# Reading a minibinder interface on a Nocardia DUF4254 protein

The surface covered by this minibinder was a largely helical patch on a DUF4254 domain-containing protein from Nocardia, with leucines and aromatic rings in the middle and polar groups around the rim. All structures and binding outcomes here were predicted by computation, not measured.

Target sequence: MGVSLPSKDMILEACAGRVHLPHPVLRAACELASLHRERLGADSEGLAEIDCQRTRLVHRVDQWVASAMPPAHGGAFMHTETVGSVVDRLAQFSVCAYAALARSTSQWDLHLAWQRLAELSLGYGDMVFEISSGTLRLPDFGALQADTVK

Starting binder, 93 residues: SDDDDELFPGLSEDEKKQFRNNMRIVIVLLVNDDVDLAAQILRFMKEKGIEITKKLLKKIVNKDTSKNSLRQALKYLIDDDDEIEDIVDEVLN

Modelled complex:
């Protein structure tokens, strides 16, 4: 019995810079959001370094999940994305959504940014439930991604 | 307008337009029970100097907004449950 995955609301708070407890996934979400904020102003050289750091954080999350969460059932369904990759995308969408709030963005673009964040956060919640119950098997993208990003 | 001046004292017209758009998104999120995200926008507005008053809260609810959704969003902003219930009752009644 290990520490459970954070709730969607805790991940969303961490992406906004509010980490309420010392959880590896929440720390990674906060750091990923920070990197996505830096990405908004980076040149091509900065982008490469930022994306390298994002890949390491995604891998760290996926390693934690593999060690901390129960094994999948024999009949479990294979998921196309890893927890680390979903958290990275949540951080990206969160940063984009706050950027839209802070500028004179069209109402349509503002709505779209927050709608897709809401939809992904619900998807994360579903993913957490399925992993915790052992009904979902995650792909081993970490090793493959590490080879291609370096 | 007069309501905008009371809600957004000292802000430029561009800033008022920005926060009106933010309020419109909060309406949609609350109706859809996305209370975590609604609360994050309200907190963002508060951090930018907007006072989250009962008048403002009346403008982010409509006939489709549930008392529970408003209550849960306010728990992110206010620690006192009795204060929250007073606000919910006034804003939605």
């Amino acid at each position: 019995m290990g520490v459970s995955l954070p709730s969607k609301d805790m991940i969303l708070e961490a992406c906004a810079g509010r980490v309420h407890l010392p959880h590896p996934v929440l720390r990674a979400a906060c750091e990923l959001a920070s990197l996505h904020r830096e990405r908004l102003g980076a040149d091509s050289e900065g982008l490469a370094e930022i994306d390298c750091q994002r890949t390491r954080l995604v891998h760290r999350v996926d390693q934690w999940v593999a060690s901390a969460m129960p094994p999948a059932h024999g009949g479990a369904f294979m998921h196309t994305e890893t927890v680390g990759s979903v958290v990275d995308r949540l951080a990206q969408f969160s940063v984009c959504a706050y950027a839209a709030l802070a500028r004179s963005t069209s109402q349509w673009d503002l709505h779209l940014a927050w709608q897709r964040l809401a939809e992904l956060s619900l998807g994360y919640g579903d993913m957490v439930f399925e992993i915790s119950s052992g009904t979902l098997r995650l792909p081993d993208f970490g090793a493959l991604q590490a080879d291609t990003v370096k | 307008s007069d309501d905008d001046d009371e809600l957004f004292p000292g802000l430029s017209e561009d800033e008022k337009k920005q926060f009106r758009n933010n309020m419109r998104i909060v309406i949609v999120l609350l109706v859809n029970d996305d209370v975590d995200l609604a609360a994050q926008i309200l907190r963002f507005m508060k951090e930018k100097g907007i006072e989250i008053t009962k008048k403002l809260l009346k403008k982010i609810v409509n006939k489709d907004t549930s008392k529970n959704s408003l209550r849960q969003a306010l728990k992110y902003l206010i620690d006192d449950d009795d204060e929250i219930e007073d606000i919910v009752d006034e804003v939605l009644n």

The binder's second and third helices lay across target L12, Y98, L101, L110 and W114, bordered by target D9, E13, R18 and Q107. Each step made one mutation in the best binder so far, called the incumbent.

## 1. L37F

Binder L37, on helix 3, rested against target L12, W114, L117 and A118. Versus the incumbent, the L37F variant was predicted to be the weaker binder. Phenylalanine kept those neighbours and reached target S121, but binder I25 and D36 lost their packing against target W114 and D9, respectively. The ring probably nudged the partners apart.

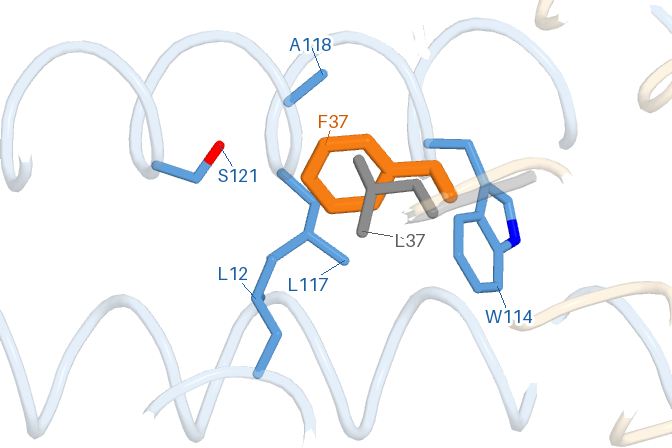
L37F, with the old side chain gray, the new one orange, and target L12, W114, L117, A118 and S121 blue. Throughout, dashed lines are the polar contacts of just the one model drawn; only those that persist from model to model count as bonds in the text.

## 2. I25W

Binder I25, on helix 2, touched target L110, H111 and W114. Given I25W, the variant was expected to fall far short of the incumbent in binding. No reliable pose emerged; the indole was probably too bulky for this space.

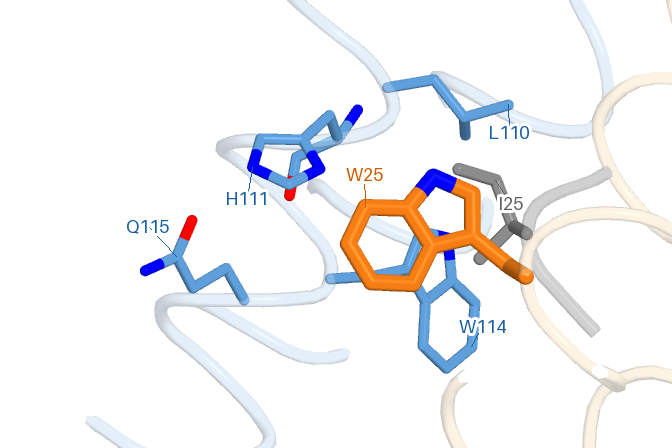
I25W beside target L110, H111, W114 and Q115.

## 3. L37W

L37W put tryptophan where leucine met target L12, W114, L117 and A118. It seemed to diminish predicted affinity sharply. The binder's placement became uncertain, consistent with a hollow already too tight for phenylalanine.

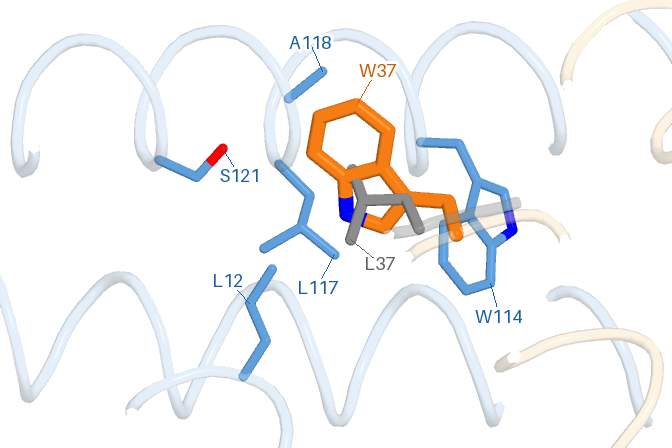
L37W among target L12, W114, L117, A118 and S121.

## 4. N22F

Binder N22, on helix 2, leaned on target L101. If the binder underwent N22F, its complex was predicted to form far less readily. No dependable contacts could be read. Despite the hydrophobic neighbour, there may have been no room for a ring.

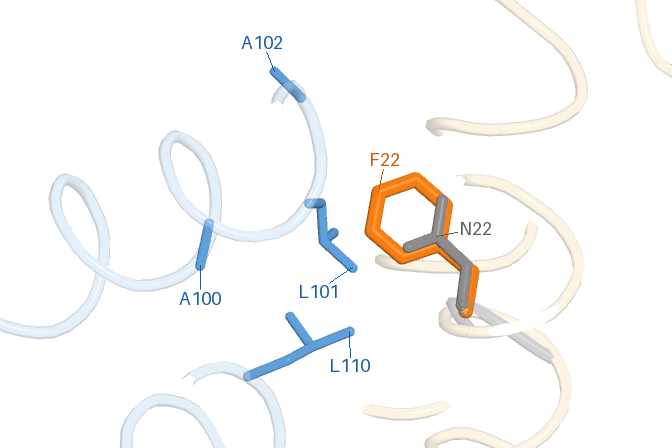
N22F overlaid on the incumbent's pose, near target A100, L101, A102 and L110.

## 5. L29K

Binder L29, on helix 2, only grazed target W114. If tested, L29K was expected to come out far behind the incumbent. The complex had no convincing arrangement. Lysine may have brought charge into nonpolar surroundings or disturbed the binder's own packing.

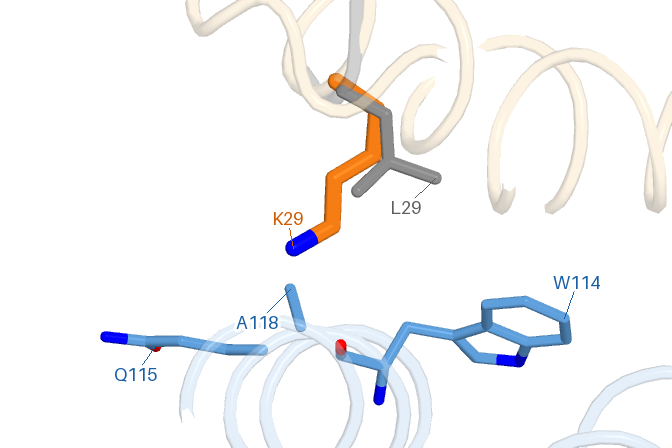
L29K overlaid on the incumbent's pose, near target W114, Q115 and A118.

## 6. R43W

Binder R43, on helix 3, formed a salt bridge with target E13 and lay against target R18 despite their like charges. Much weaker binding was computed for R43W. The pose was unresolved, but tryptophan could not supply the salt bridge, a loss that plausibly outweighed any relief from repulsion.

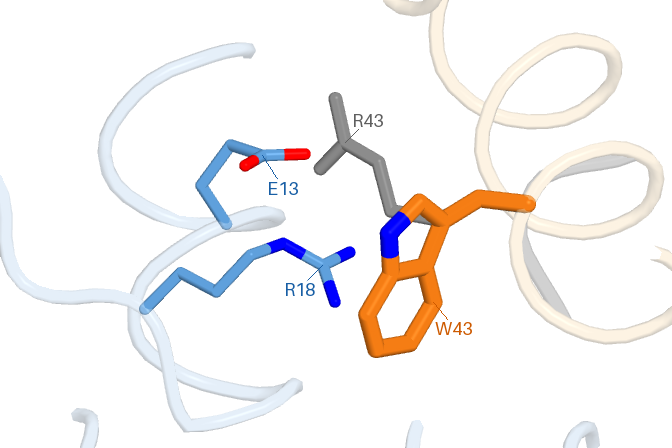
R43W overlaid on the incumbent's pose, near target E13 and R18.

## 7. Q40W

Binder Q40, on helix 3, hydrogen-bonded to the target's L12 backbone and to target Y98, against which it also packed. Versus the incumbent, Q40W was predicted to be a far weaker binder. It found no trustworthy placement, suggesting that a rigid indole could not replace a slender amide able to both donate and accept hydrogen bonds.

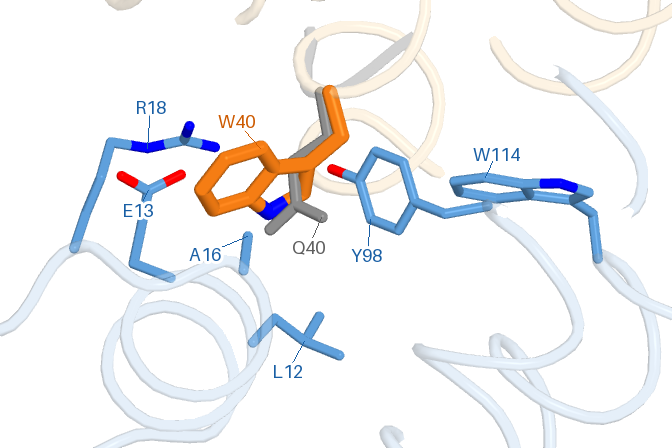
Q40W overlaid on the incumbent's pose, near target L12, E13, Y98 and W114.

## 8. I41M

Binder I41, on helix 3, contacted target L101 and W114. Given I41M, binding was expected to fall far below the incumbent's. The docking became unclear. Methionine is also hydrophobic, so isoleucine's compact, branched shape probably mattered.

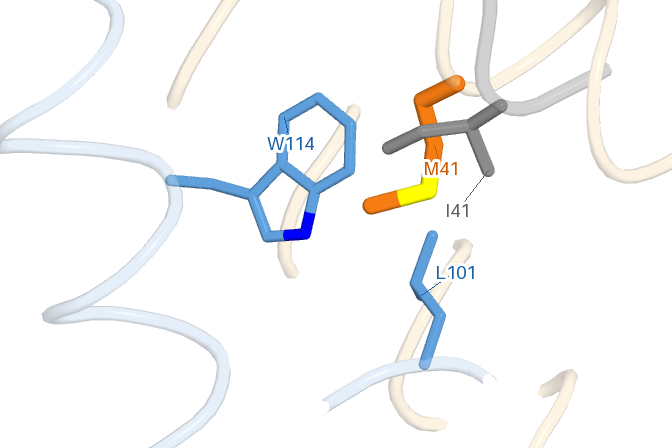
I41M beside target L101 and W114.

## 9. D36P

Binder D36, early in helix 3, made a salt bridge with target K8 but pressed against the similarly charged target D9. D36P appeared to enhance predicted affinity greatly, and the variant became the incumbent.

Proline still touched target D9, with neither the repulsion nor the salt bridge. Binder Y76, on helix 5, exchanged its hydrogen bond to target D9 for packing against target E13. Removing the charge conflict probably helped, and proline, often well tolerated in a helix's first turn, may have steadied the backbone.

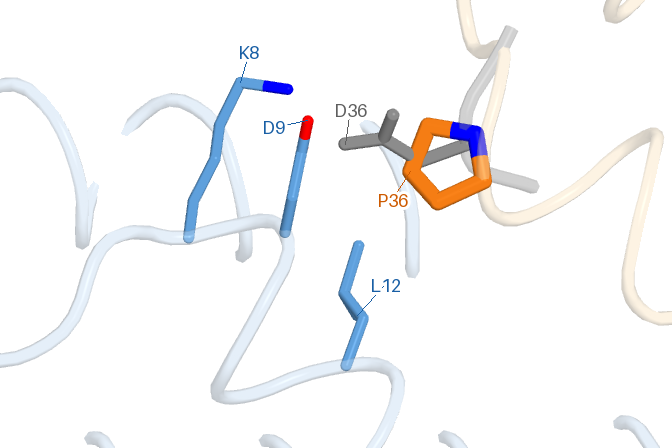
D36P beside target K8, D9 and L12.

## 10. I25V

I25V trimmed one carbon from the side chain facing target L110, H111 and W114. With this mutation, the complex was predicted to form more readily, and D36P/I25V became the incumbent. Valine retained target L110 and W114 while releasing H111. Together with the tryptophan result, this suggested that a smaller side chain let helix 2 sit more comfortably.

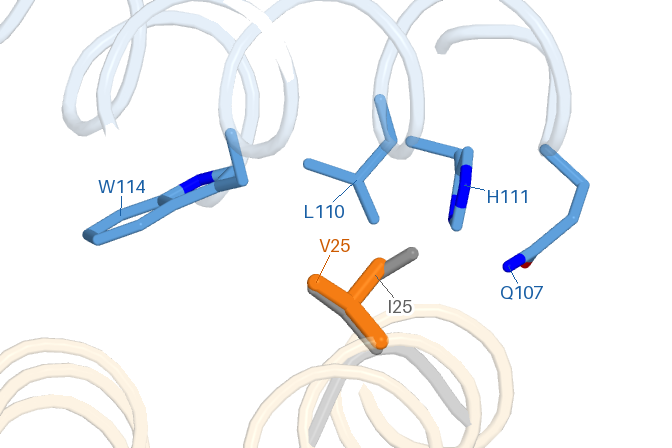
I25V beside target Q107, L110, H111 and W114.

## 11. L37I

L37I moved the branch point of the side chain contacting target L12, W114, L117 and A118. In a test, it was expected to finish far behind the incumbent. Those contacts persisted, but binder Q40 lost a hydrogen bond to target E13, and binder Y76 returned from target E13 to D9. Branching beside the backbone may have shifted the helix.

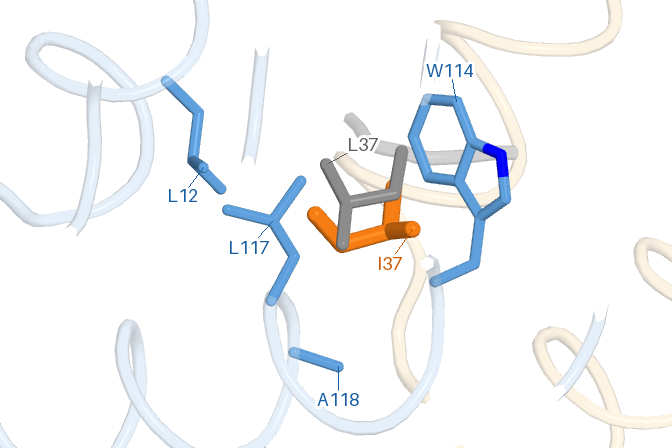
L37I among target L12, W114, L117 and A118.

## 12. Q18R

In the incumbent, binder Q18 on helix 2 hydrogen-bonded to the backbone of target L101, A102 and R103. Essentially unaltered binding was computed for Q18R, and the incumbent stayed. Arginine gave up those bonds and lay against target R103. At the rim, competition from water may have made the bonds worth little.

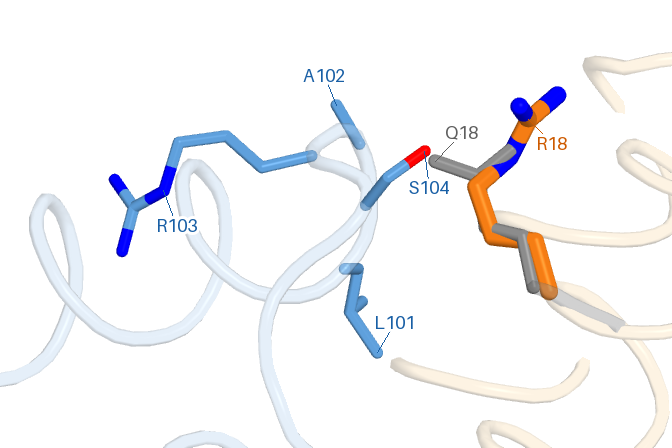
Binder Q18R beside target L101, A102, R103 and S104.

## 13. L37V

L37V shortened the side chain reaching target L12, W114, L117 and A118. Versus the incumbent, it was predicted to bind much more weakly. Valine lost target L12, and binder Q40 and Y76 changed contacts as in step 11. Since larger, smaller and isomeric replacements all fared worse, this hollow apparently needed both leucine's length and its shape.

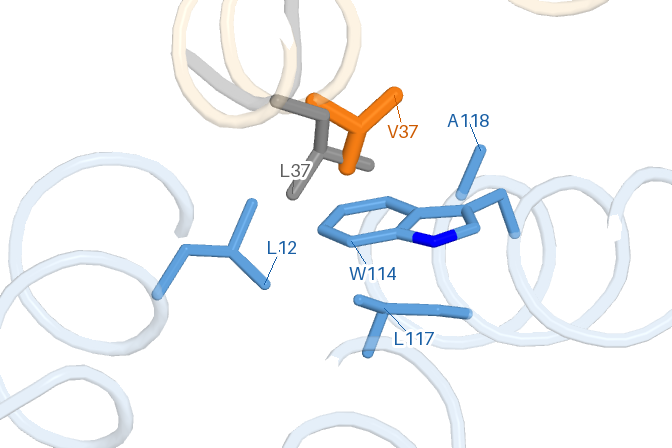
L37V among target L12, W114, L117 and A118.

## 14. F44A

Binder F44, on helix 3, covered target Y98, L101 and A102. Given F44A, the variant was expected to trail the incumbent badly in binding. No credible pose remained, probably because a methyl group could not cover the nonpolar surface that the ring had buried.

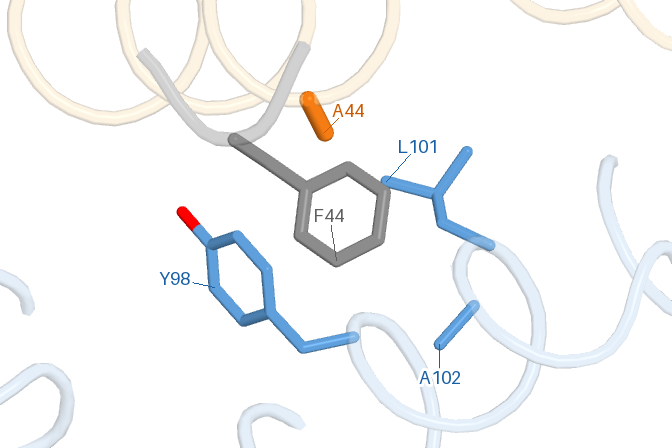
F44A beside target Y98, L101 and A102.

## 15. N21A

Binder N21, on helix 2, rested on target Q107. N21A seemed to leave predicted affinity intact and was not carried forward. Alanine's backbone hydrogen-bonded to target Q107, while binder Q18 and N22 gained contacts around target A100 and L101. These adjustments may have offset the lost packing.

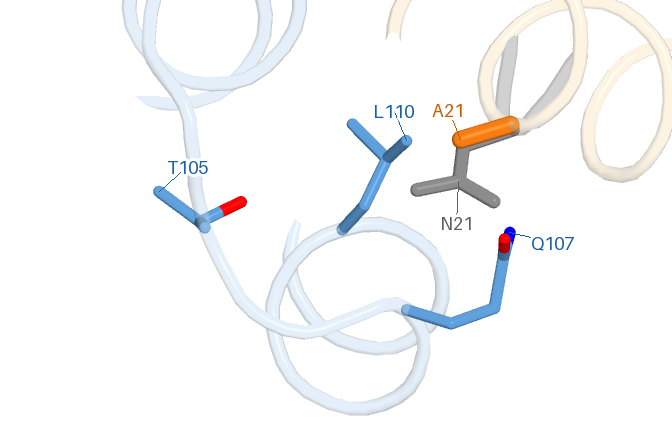
N21A beside target T105, Q107 and L110.

## 16. R24M

Binder R24, on helix 2, also touched target Q107. If the binder underwent R24M, its complex was predicted to form about as readily, so the incumbent stood. Methionine preserved the contact, suggesting that the charge contributed little.

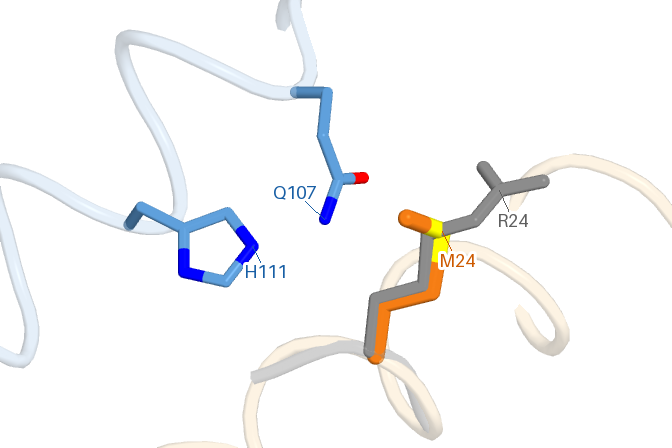
R24M beside target Q107 and H111.

## 17. N21R

N21R placed a long, charged side chain where asparagine met target Q107. If tested, it was expected to come out roughly level with the incumbent, and it was not kept. Arginine still touched target Q107, bonded to it through its own backbone, and hydrogen-bonded to the backbone of target S104. Binder Q18, N22 and R24 also gained contacts. These additions did not explain the unchanged outcome.

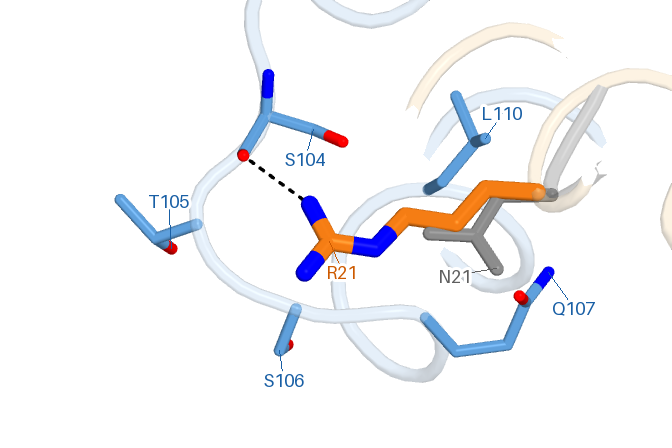
N21R beside target S104, T105, S106, Q107 and L110.

## 18. R24V

R24V put a short, branched side chain where arginine lay against target Q107. Binding was computed to be about the same, and the incumbent remained. Valine also reached target Q107, so length apparently mattered as little as charge.

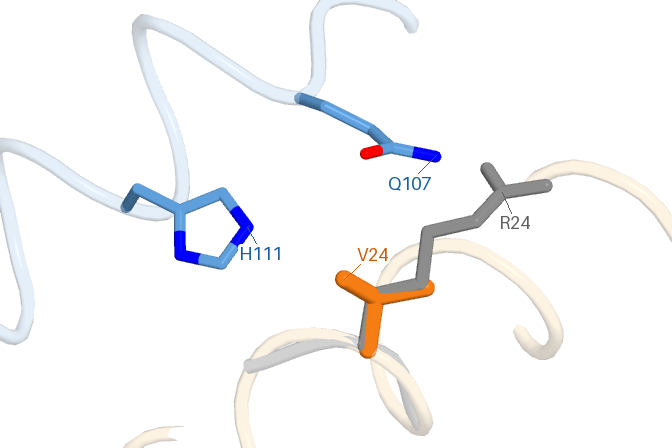
R24V beside target Q107 and H111.

## What the target wanted from a binder

The best design overall was D36P/I25V, with a confidently modelled interface and far better predicted binding than the start.

Final sequence: SDDDDELFPGLSEDEKKQFRNNMRVVIVLLVNDDVPLAAQILRFMKEKGIEITKKLLKKIVNKDTSKNSLRQALKYLIDDDDEIEDIVDEVLN

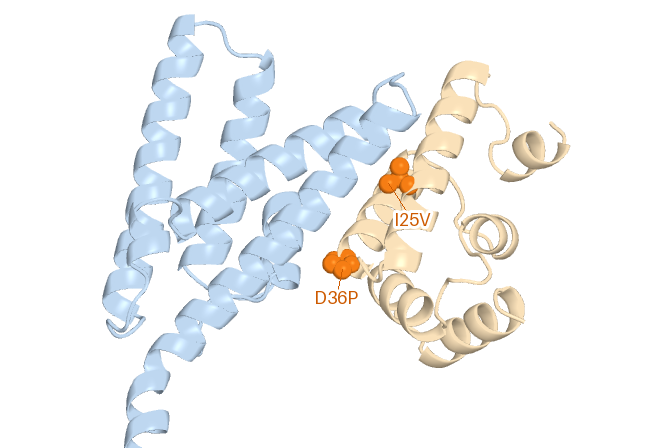
The whole final complex, with the target pale blue, the binder pale orange, and the side chains changed by D36P/I25V as orange spheres.

The predictions favored a closely fitted hydrophobic core on binder helix 3: leucine at 37 among target L12, W114, L117 and A118, isoleucine at 41 against target L101 and W114, and phenylalanine at 44 over target Y98. Alongside it, they favored binder Q40 for hydrogen bonding, binder R43 opposite target E13, and proline over aspartate at 36, next to target D9.

On binder helix 2, they preferred a small valine at 25, asparagine over phenylalanine at 22, and leucine over lysine at 29. Binder positions 18, 21 and 24 tolerated the replacements tried without clear gain. The changes to avoid, as modelled, were bulky rings at 22, 25, 37, 40 or 43, a positive charge at 29, loss of the ring at 44, and even conservative changes of shape at 37 or 41.